The target is a thioesterase from Actinomycetota.

Target sequence: MTEPQPTVADATTLESALTQLSLAEVSPILNQGFCESIQLDYLELTGDRVVARWDVGAHLYQPAGIVNGGVYCTVIETVISTGGTVWIGDRGHVVGVNNNTDFLRAVRTGTLTVTATPVHRGRTQQLWQAEIRDEQDRLVSRGQVRLANIEHTEQLAKG

Starting binder, a nanobody numbered sequentially along the chain: QVQLVESGGGLVQAGGSLRLSCAASGSISDFFAVGWYRQAPGKQRELVAVIILDKVPKYADSVEGRSTISSDNAKNTVYLQLSSLKPEDTAVYYCNAQTAGYFFFRLGDEYWGQGTQVTVSS

Predicted structure:
């Protein structure tokens, strides 16, 4: 039996190195692909709550010069999927199966903040809600995303 | 099936430097993480440095501040620059590549090189 090891700051495996990533280090990883155009800055990331923000620019506009509503759909989908993934852990993965998002206020500039929280989490599904607010805390968009849990129970029962 | 070939090891005096290279037979940009482990005689293999998604480097405390990991995607090669070498850095250094599984919480397949010896003399 090995002796107890003190808590160390260094990583001795890839998995331990991943748990030591700061949110500043995680954000560019999570922005791979479609979210590269948005550049979310994650401020809180847990299985119970996700908070992120991004800066609005003209590259996010629809032709009339306000943020395209699809940006809100994408942001809400991404942060909810990330939160659901953290919650399910190594038990499996999640896929989005429905996104219902309302667009409530036109935005042209500034920083927007998304906050996502769970509504219901069960064996096979998760429902999360999210709100997007501007710098004056005004509601810009809100939505919900249903996730399907795809468990790999034959491979593991951890989590 | 990916092949990883390490080079750049050898004998060096304490305080010296080495650059280790890991050449992949396929594209290194296809991996979630590529990095270096080492195993000294009588010790368990330990992570030295890793670059995640070709963007985020992480280092073990034992080499923090005196090592740099980098990649060259055109050459499908990952480098580990070690400086201020100490006798306790003596080990076989292994390249490791890790594919993605499901996000942070599940990793995919793992590939190892054959290793390259680094010996630091006083």

Every effect reported here rests on an interface score from a structure prediction model, so structures and outcomes alike are computed, not measured.

### Round 1: positions 102, 105 and 106

In the model, p.Tyr102His, p.Phe105Gln and p.Arg106Trp together render the binder less sticky toward the target. The parent sequence stays as it is. In it, Tyr102 packs against target His93, Phe105 covers target Thr85 and Val86, and Arg106 lightly touches target Asp90 and His152. None of the three replacements is placed with confidence. One plausible reason is that polar Gln105 suits a partly greasy surface less well than Phe does, though the edits are not separated.

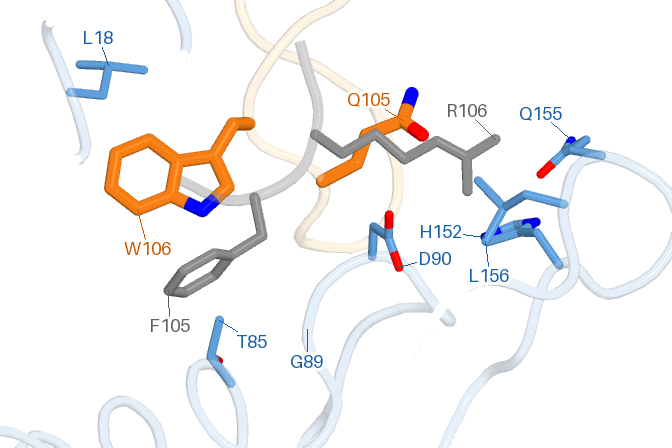
Close-up of p.Arg106Trp and p.Phe105Gln near target Asp90, His152 and Thr85, with the variant laid onto the earlier pose; the old side chains are gray, the new ones orange and the target's residues blue. Only one of the repeated predictions is pictured each time, with dashes for its possible hydrogen bonds; a bond that most other predictions lack is treated as absent in the text.

### Round 2: positions 32, 102 and 103

The predicted interaction between the target and the p.Phe32Tyr, p.Tyr102Trp, p.Phe103Leu variant suffers. No edit is kept. In the parent sequence, Phe32 rests on target Leu18, Tyr102 on target His93 and Phe103 on target Thr85. The model gives no dependable position for any of the new side chains, so the contacts do not show which edit does the harm.

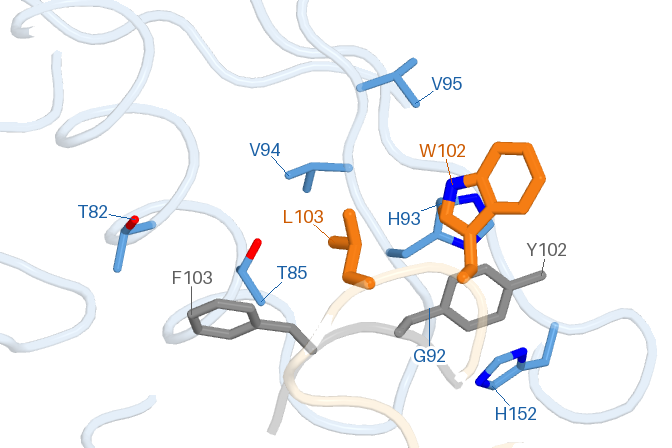
Close-up of p.Tyr102Trp and p.Phe103Leu near target Thr85, His93 and His152.

### Round 3: position 53

The likely effect of p.Leu53Ser, made alone, is that binding gets stronger. Ser53 joins the parent sequence. Leu53 packs on target Ile29 and Gln32; Ser53 keeps the Ile29 contact and forms a hydrogen bond to Gln32. Nearby, the binder's Lys55 gains a contact with target Pro28. The result suggests that a small side chain suits this spot.

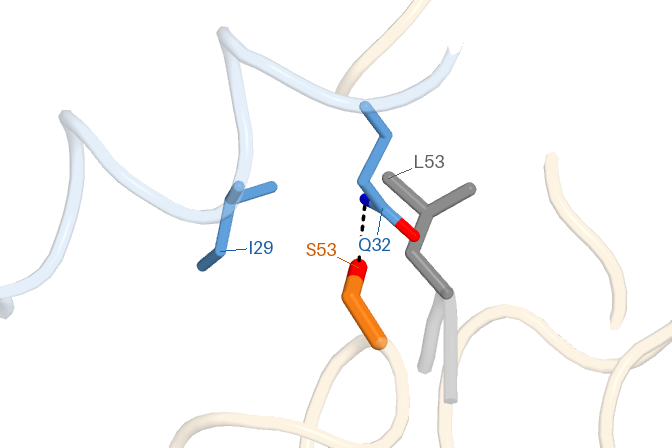
Close-up of p.Leu53Ser beside target Ile29 and Gln32.

### Round 4: positions 32, 53 and 104

With p.Phe32Leu, p.Ser53Pro and p.Phe104Met evaluated together, the binder is predicted to bind far more weakly than the parent sequence, which is retained. Before the edits, Phe32 sits on target Leu18, Ser53 contacts Ile29 and Gln32, and Phe104 packs on Leu30. Afterward, none of these positions has a reliable pose. Proline's rigidity may suit position 53 poorly, but the loss cannot be assigned to one edit.

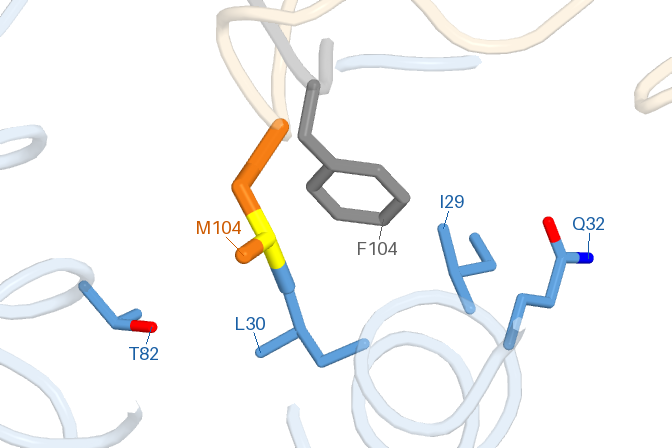
Close-up of p.Phe104Met near target Ile29, Leu30 and Thr82.

### Round 5: positions 98 and 103

Under p.Gln98Asn and p.Phe103Gly, predicted binding to the target is better. Both edits enter the parent sequence. Asn98 still packs on target Leu14, as Gln98 does. Phe103 makes only slight contact with target Thr85, while Gly103 lies lightly against Gly89, Asp90 and Gly92. Phe104 gives up Leu30 but gains Leu45 and Val86, and Phe105 gains Ile29. Perhaps losing the bulk at 103 lets its neighbors settle differently; the share owed to Asn98 is unknown.

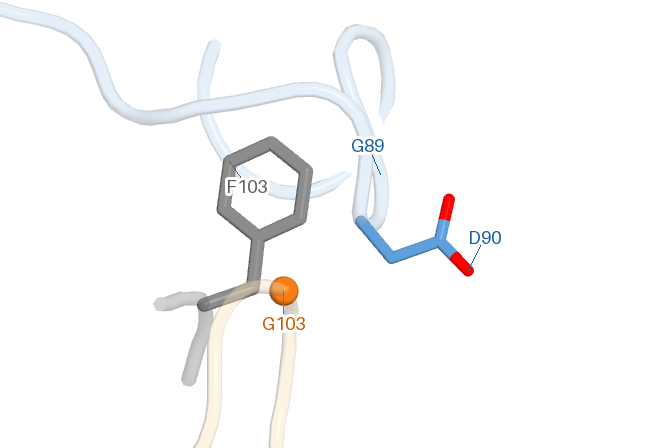
Close-up of p.Phe103Gly near target Gly89 and Asp90, with the old binder laid onto the new pose.

### Round 6: positions 32 and 107

Regarding the target, the p.Phe32Trp, p.Leu107Tyr variant is predicted to be a much worse binder than the parent sequence. Neither edit is adopted. Phe32 packs on target Leu18, whereas Trp32 only grazes Ile29. Leu107 covers Leu14, Glu15 and Leu18; Tyr107 keeps just Leu14. Phe104 also loses Leu45 and Val86, though it regains Leu30. The larger Tyr may fit poorly where Leu107 sits, but Trp32 could be equally to blame.

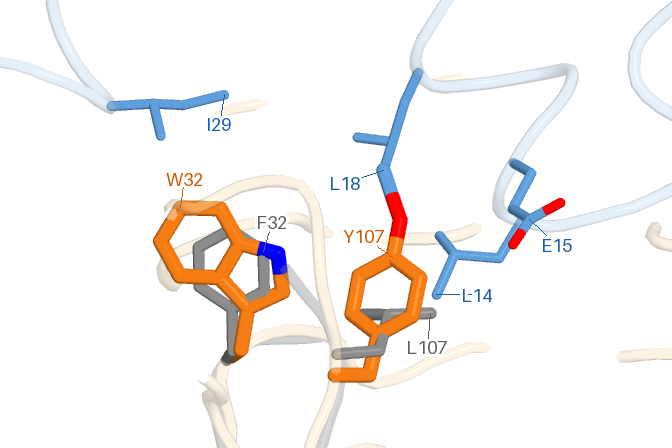
Close-up of p.Leu107Tyr and p.Phe32Trp near target Leu14, Glu15, Leu18 and Ile29, with the old binder laid onto the new pose.

### Round 7: positions 54 and 104

In the model, p.Asp54Gly and p.Phe104Leu render the binder neither noticeably more nor less sticky toward the target. The parent sequence is not changed. Position 54 has no steady target contact before or after. Phe104 packs on target Leu45 and Val86; Leu104 holds both and adds Thr82. Leu is still hydrophobic, which probably explains why it can stand in for Phe here.

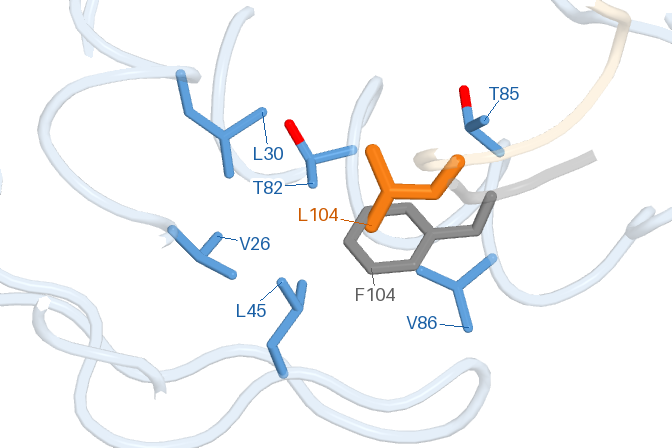
Close-up of p.Phe104Leu near target Leu45, Thr82 and Val86.

### Round 8: positions 52, 102 and 105

The predicted interaction between the target and the p.Ile52Val, p.Tyr102Asp, p.Phe105Ser variant suffers badly. All three edits are dropped. Val52 keeps target Leu18 and Ile29 but loses Leu21. Position 102 moves from Asp90 and His152 to His93. Phe105 packs on Leu21, Val26 and Ile29, while Ser105 has no lasting contact. Small, polar Ser is probably a poor replacement in that greasy setting, though the other edits may contribute.

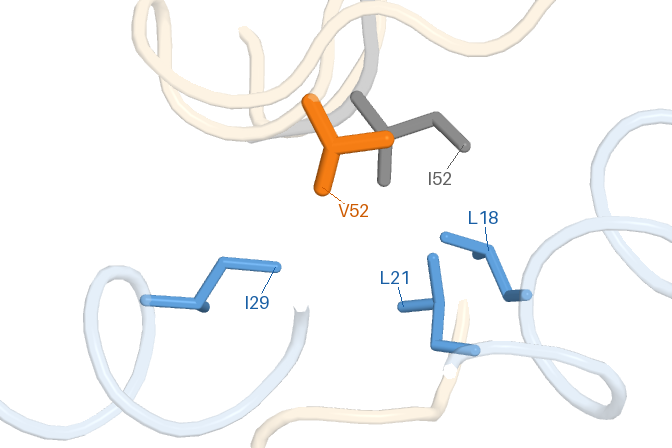
Close-up of p.Ile52Val near target Leu18, Leu21 and Ile29.

### Round 9: positions 34, 102 and 105

The likely effect of p.Val34Ile, p.Tyr102Pro and p.Phe105Leu is that binding gets stronger. All three edits carry forward. Position 34 has no steady target contact in either version. Pro102 packs on target His93 instead of Asp90 and His152. Leu105 touches Leu18, Leu21, Val26 and Ile29 only lightly, yet it remains hydrophobic, which plausibly suits these neighbors. Tyr37 also gains Thr13, and Phe104 gains Leu30. The benefit belongs to the group.

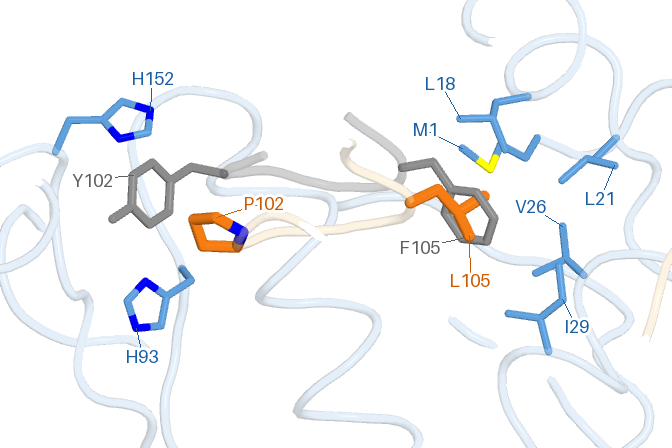
Close-up of p.Phe105Leu and p.Tyr102Pro near target Leu21, Val26, Ile29 and His93.

### Round 10: positions 104 and 106

With p.Phe104Leu and p.Arg106Ser evaluated together, the binder is predicted to bind more weakly than the parent sequence, which stands. Phe104 contacts target Leu30, Leu45, Thr82, Thr85 and Val86; Leu104 keeps Leu30 and Thr82 and adds Ser81. Arg106 forms a salt bridge with target Asp90, while Ser106 packs on His93. Losing that charge pairing is a likely cause, since Leu104 costs nothing noticeable in round 7, albeit in an earlier parent.

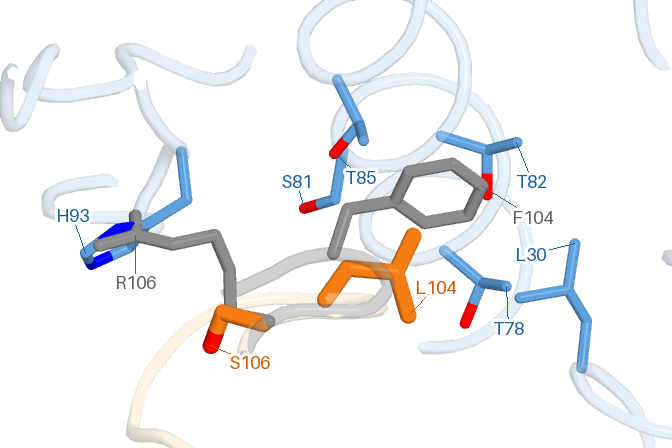
Close-up of p.Phe104Leu and p.Arg106Ser near target Leu30, Ser81, Thr82 and His93, with the old binder laid onto the new pose.

### Round 11: positions 32, 103 and 106

Under p.Phe32Ile, p.Gly103Glu and p.Arg106Glu, predicted binding to the target is worse. The parent sequence remains in place. Ile32 loses Phe32's contact with target Leu18. Glu103 packs on Gly92, His93 and His152, but Glu106 makes no steady contact where Arg106 had paired with Asp90. Framework hydrogen bonds from Tyr37 to Leu14 and Leu47 to Thr12 also disappear. Adding negative charge near Asp90 is a plausible problem.

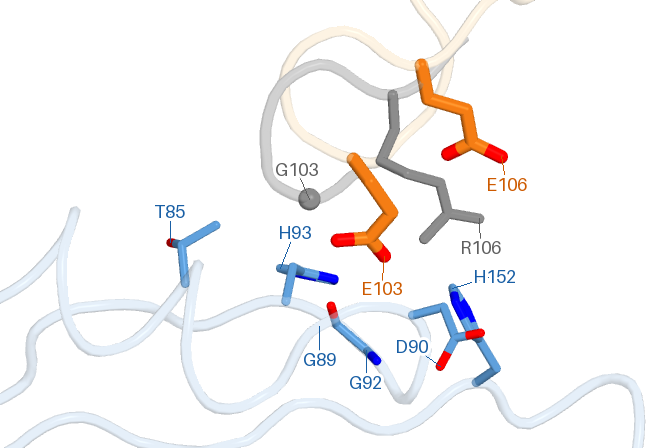
Close-up of p.Gly103Glu and p.Arg106Glu near target Asp90, Gly92, His93 and His152.

### Round 12: positions 57 and 100

Regarding the target, the p.Pro57Thr, p.Ala100Lys variant is predicted to be a better binder than the parent sequence. Both edits are carried forward. Neither position has a steady target contact before or after. Elsewhere, Ile52 exchanges target Ile29 for Leu14, and Lys55 gains Pro28 and Ile29. These shifts accompany the gain but do not explain how the edits produce it.

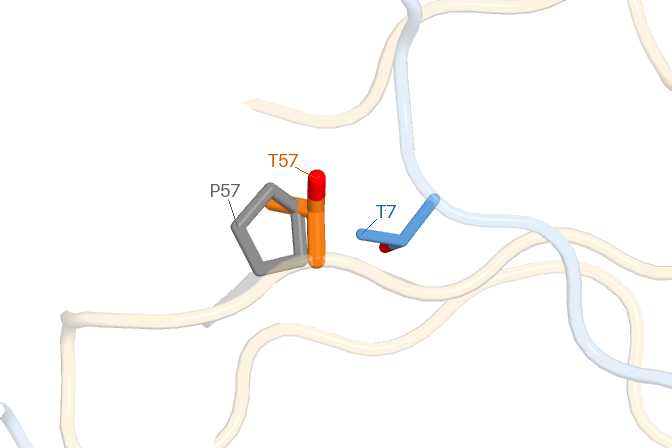
Close-up of p.Pro57Thr near target Thr7.

### Round 13: positions 53 and 107

In the model, p.Ser53Trp and p.Leu107Trp render the binder far less sticky toward the target. The parent sequence is left alone. Trp53 keeps packing on target Ile29 and its backbone hydrogen bond to Gln32, but loses Ser53's additional hydrogen bond. Trp107 keeps Glu15 and Leu18 but loses Leu14. Ile52 loses Leu14 as well. Both replacements are much larger, and crowding is a reasonable suspicion.

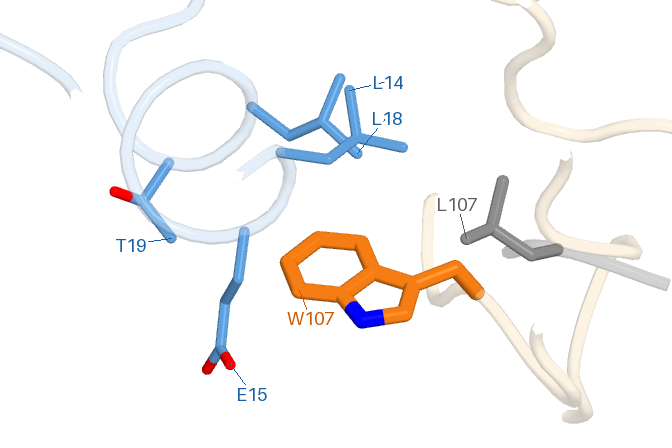
Close-up of p.Leu107Trp near target Leu14, Glu15 and Leu18.

### Round 14: positions 53 and 104

The predicted interaction between the target and the p.Ser53Ala, p.Phe104Leu variant is essentially unaffected. Neither edit is taken up. Ala53 retains Ile29 and the backbone hydrogen bond to Gln32, losing only the additional one. Leu104 keeps Leu30, Leu45, Thr82 and Val86 but not Thr85. Both new side chains preserve most of the old contacts, which probably accounts for the small net effect.

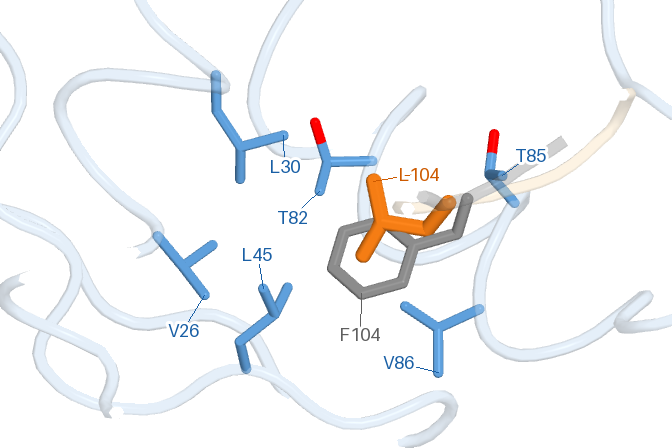
Close-up of p.Phe104Leu near target Leu30, Leu45, Thr85 and Val86.

### Round 15: positions 58, 59 and 104

The likely effect of p.Lys58Asp, p.Tyr59Glu and p.Phe104His is that binding gets much weaker. None of the edits is retained. Lys58 packs on target Leu21 and forms a salt bridge with Glu25; Tyr59 brushes Pro6 through Ala9; Phe104 sits among Leu30, Leu45 and Val86. The replacements have no trustworthy pose. Asp58 would place negative charge near Glu25, a likely liability, but the three effects cannot be separated.

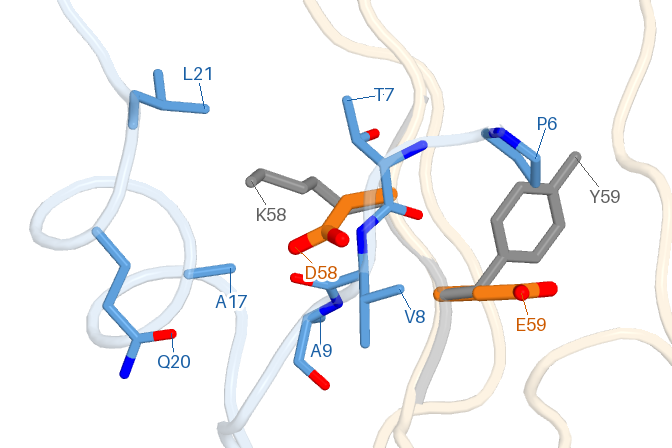
Close-up of p.Lys58Asp and p.Tyr59Glu near target Pro6, Thr7, Val8 and Leu21, with the variant laid onto the earlier pose.

### Round 16: positions 59 and 106

With p.Tyr59Phe and p.Arg106Pro evaluated together, the binder is predicted to bind more weakly than the parent sequence, which again stays put. Phe59 loses Tyr59's light contacts with target Pro6 through Ala9. Pro106 merely touches His152, and the salt bridge with Asp90 is gone. Uncharged Pro cannot replace that pairing, a probable contributor. Phe104 also loses Leu45, and Leu107 loses Glu15.

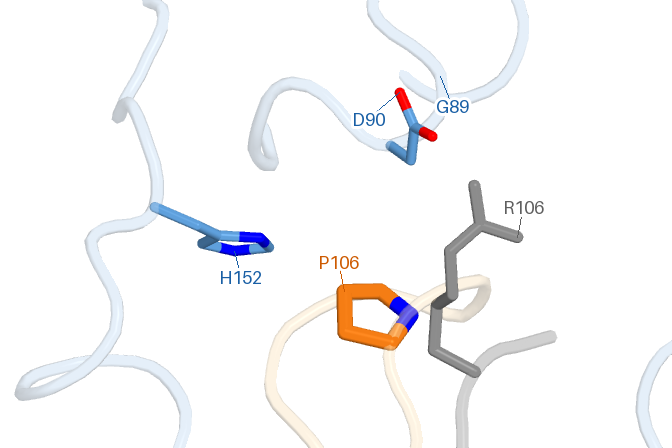
Close-up of p.Arg106Pro near target Asp90 and His152.

### The final design

The overall best is the round 12 design, predicted to bind far better than the start. It carries Ile34, Ser53, Thr57, Asn98, Lys100, Pro102, Gly103 and Leu105.

Final binder sequence: QVQLVESGGGLVQAGGSLRLSCAASGSISDFFAIGWYRQAPGKQRELVAVIISDKVTKYADSVEGRSTISSDNAKNTVYLQLSSLKPEDTAVYYCNANTKGPGFLRLGDEYWGQGTQVTVSS

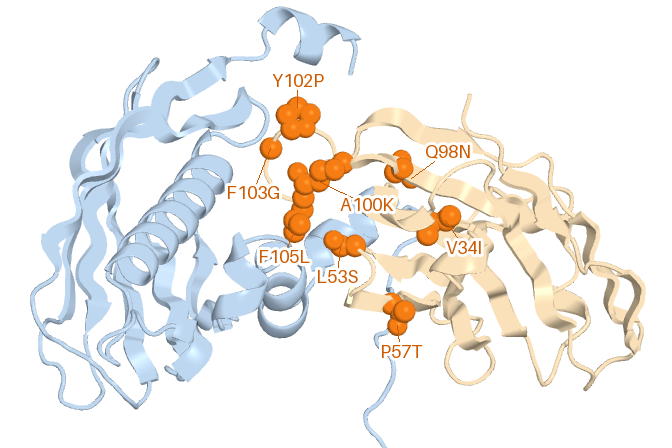
The whole final complex, with the target pale blue, the binder pale orange and the side chains that differ from the start shown as orange spheres.

### What this target wants from a binder

The predictions favor a hydrophobic binder surface against the target's Leu14, Leu18, Leu21 and Ile29. Ile52 and Leu107 serve it, and Tyr and Trp at 107 appear only in much weaker variants. Phe32 is worth keeping: Tyr, Leu, Trp and Ile all fall in losing groups, though never tested alone. At 104, Phe or Leu works against Leu30, Leu45 and Val86. At 105, Leu is favored, while Gln and Ser are best avoided.

Charge matters at two places. Lys58 pairs with target Glu25 and Arg106 with Asp90; acidic replacements look unwise, and every change at 106 accompanies a loss.

Position 53 favors a small residue, Ser or Ala, over Leu, Pro or Trp. Pro102 and Gly103 belong to improved groups, so they are sensible choices without individual proof. The framework contacts of Tyr37 and Leu47 with target Leu14 and Thr12 also merit preserving. Finally, Thr57 and Lys100 are a reminder that a predicted gain can come without a contact to explain it.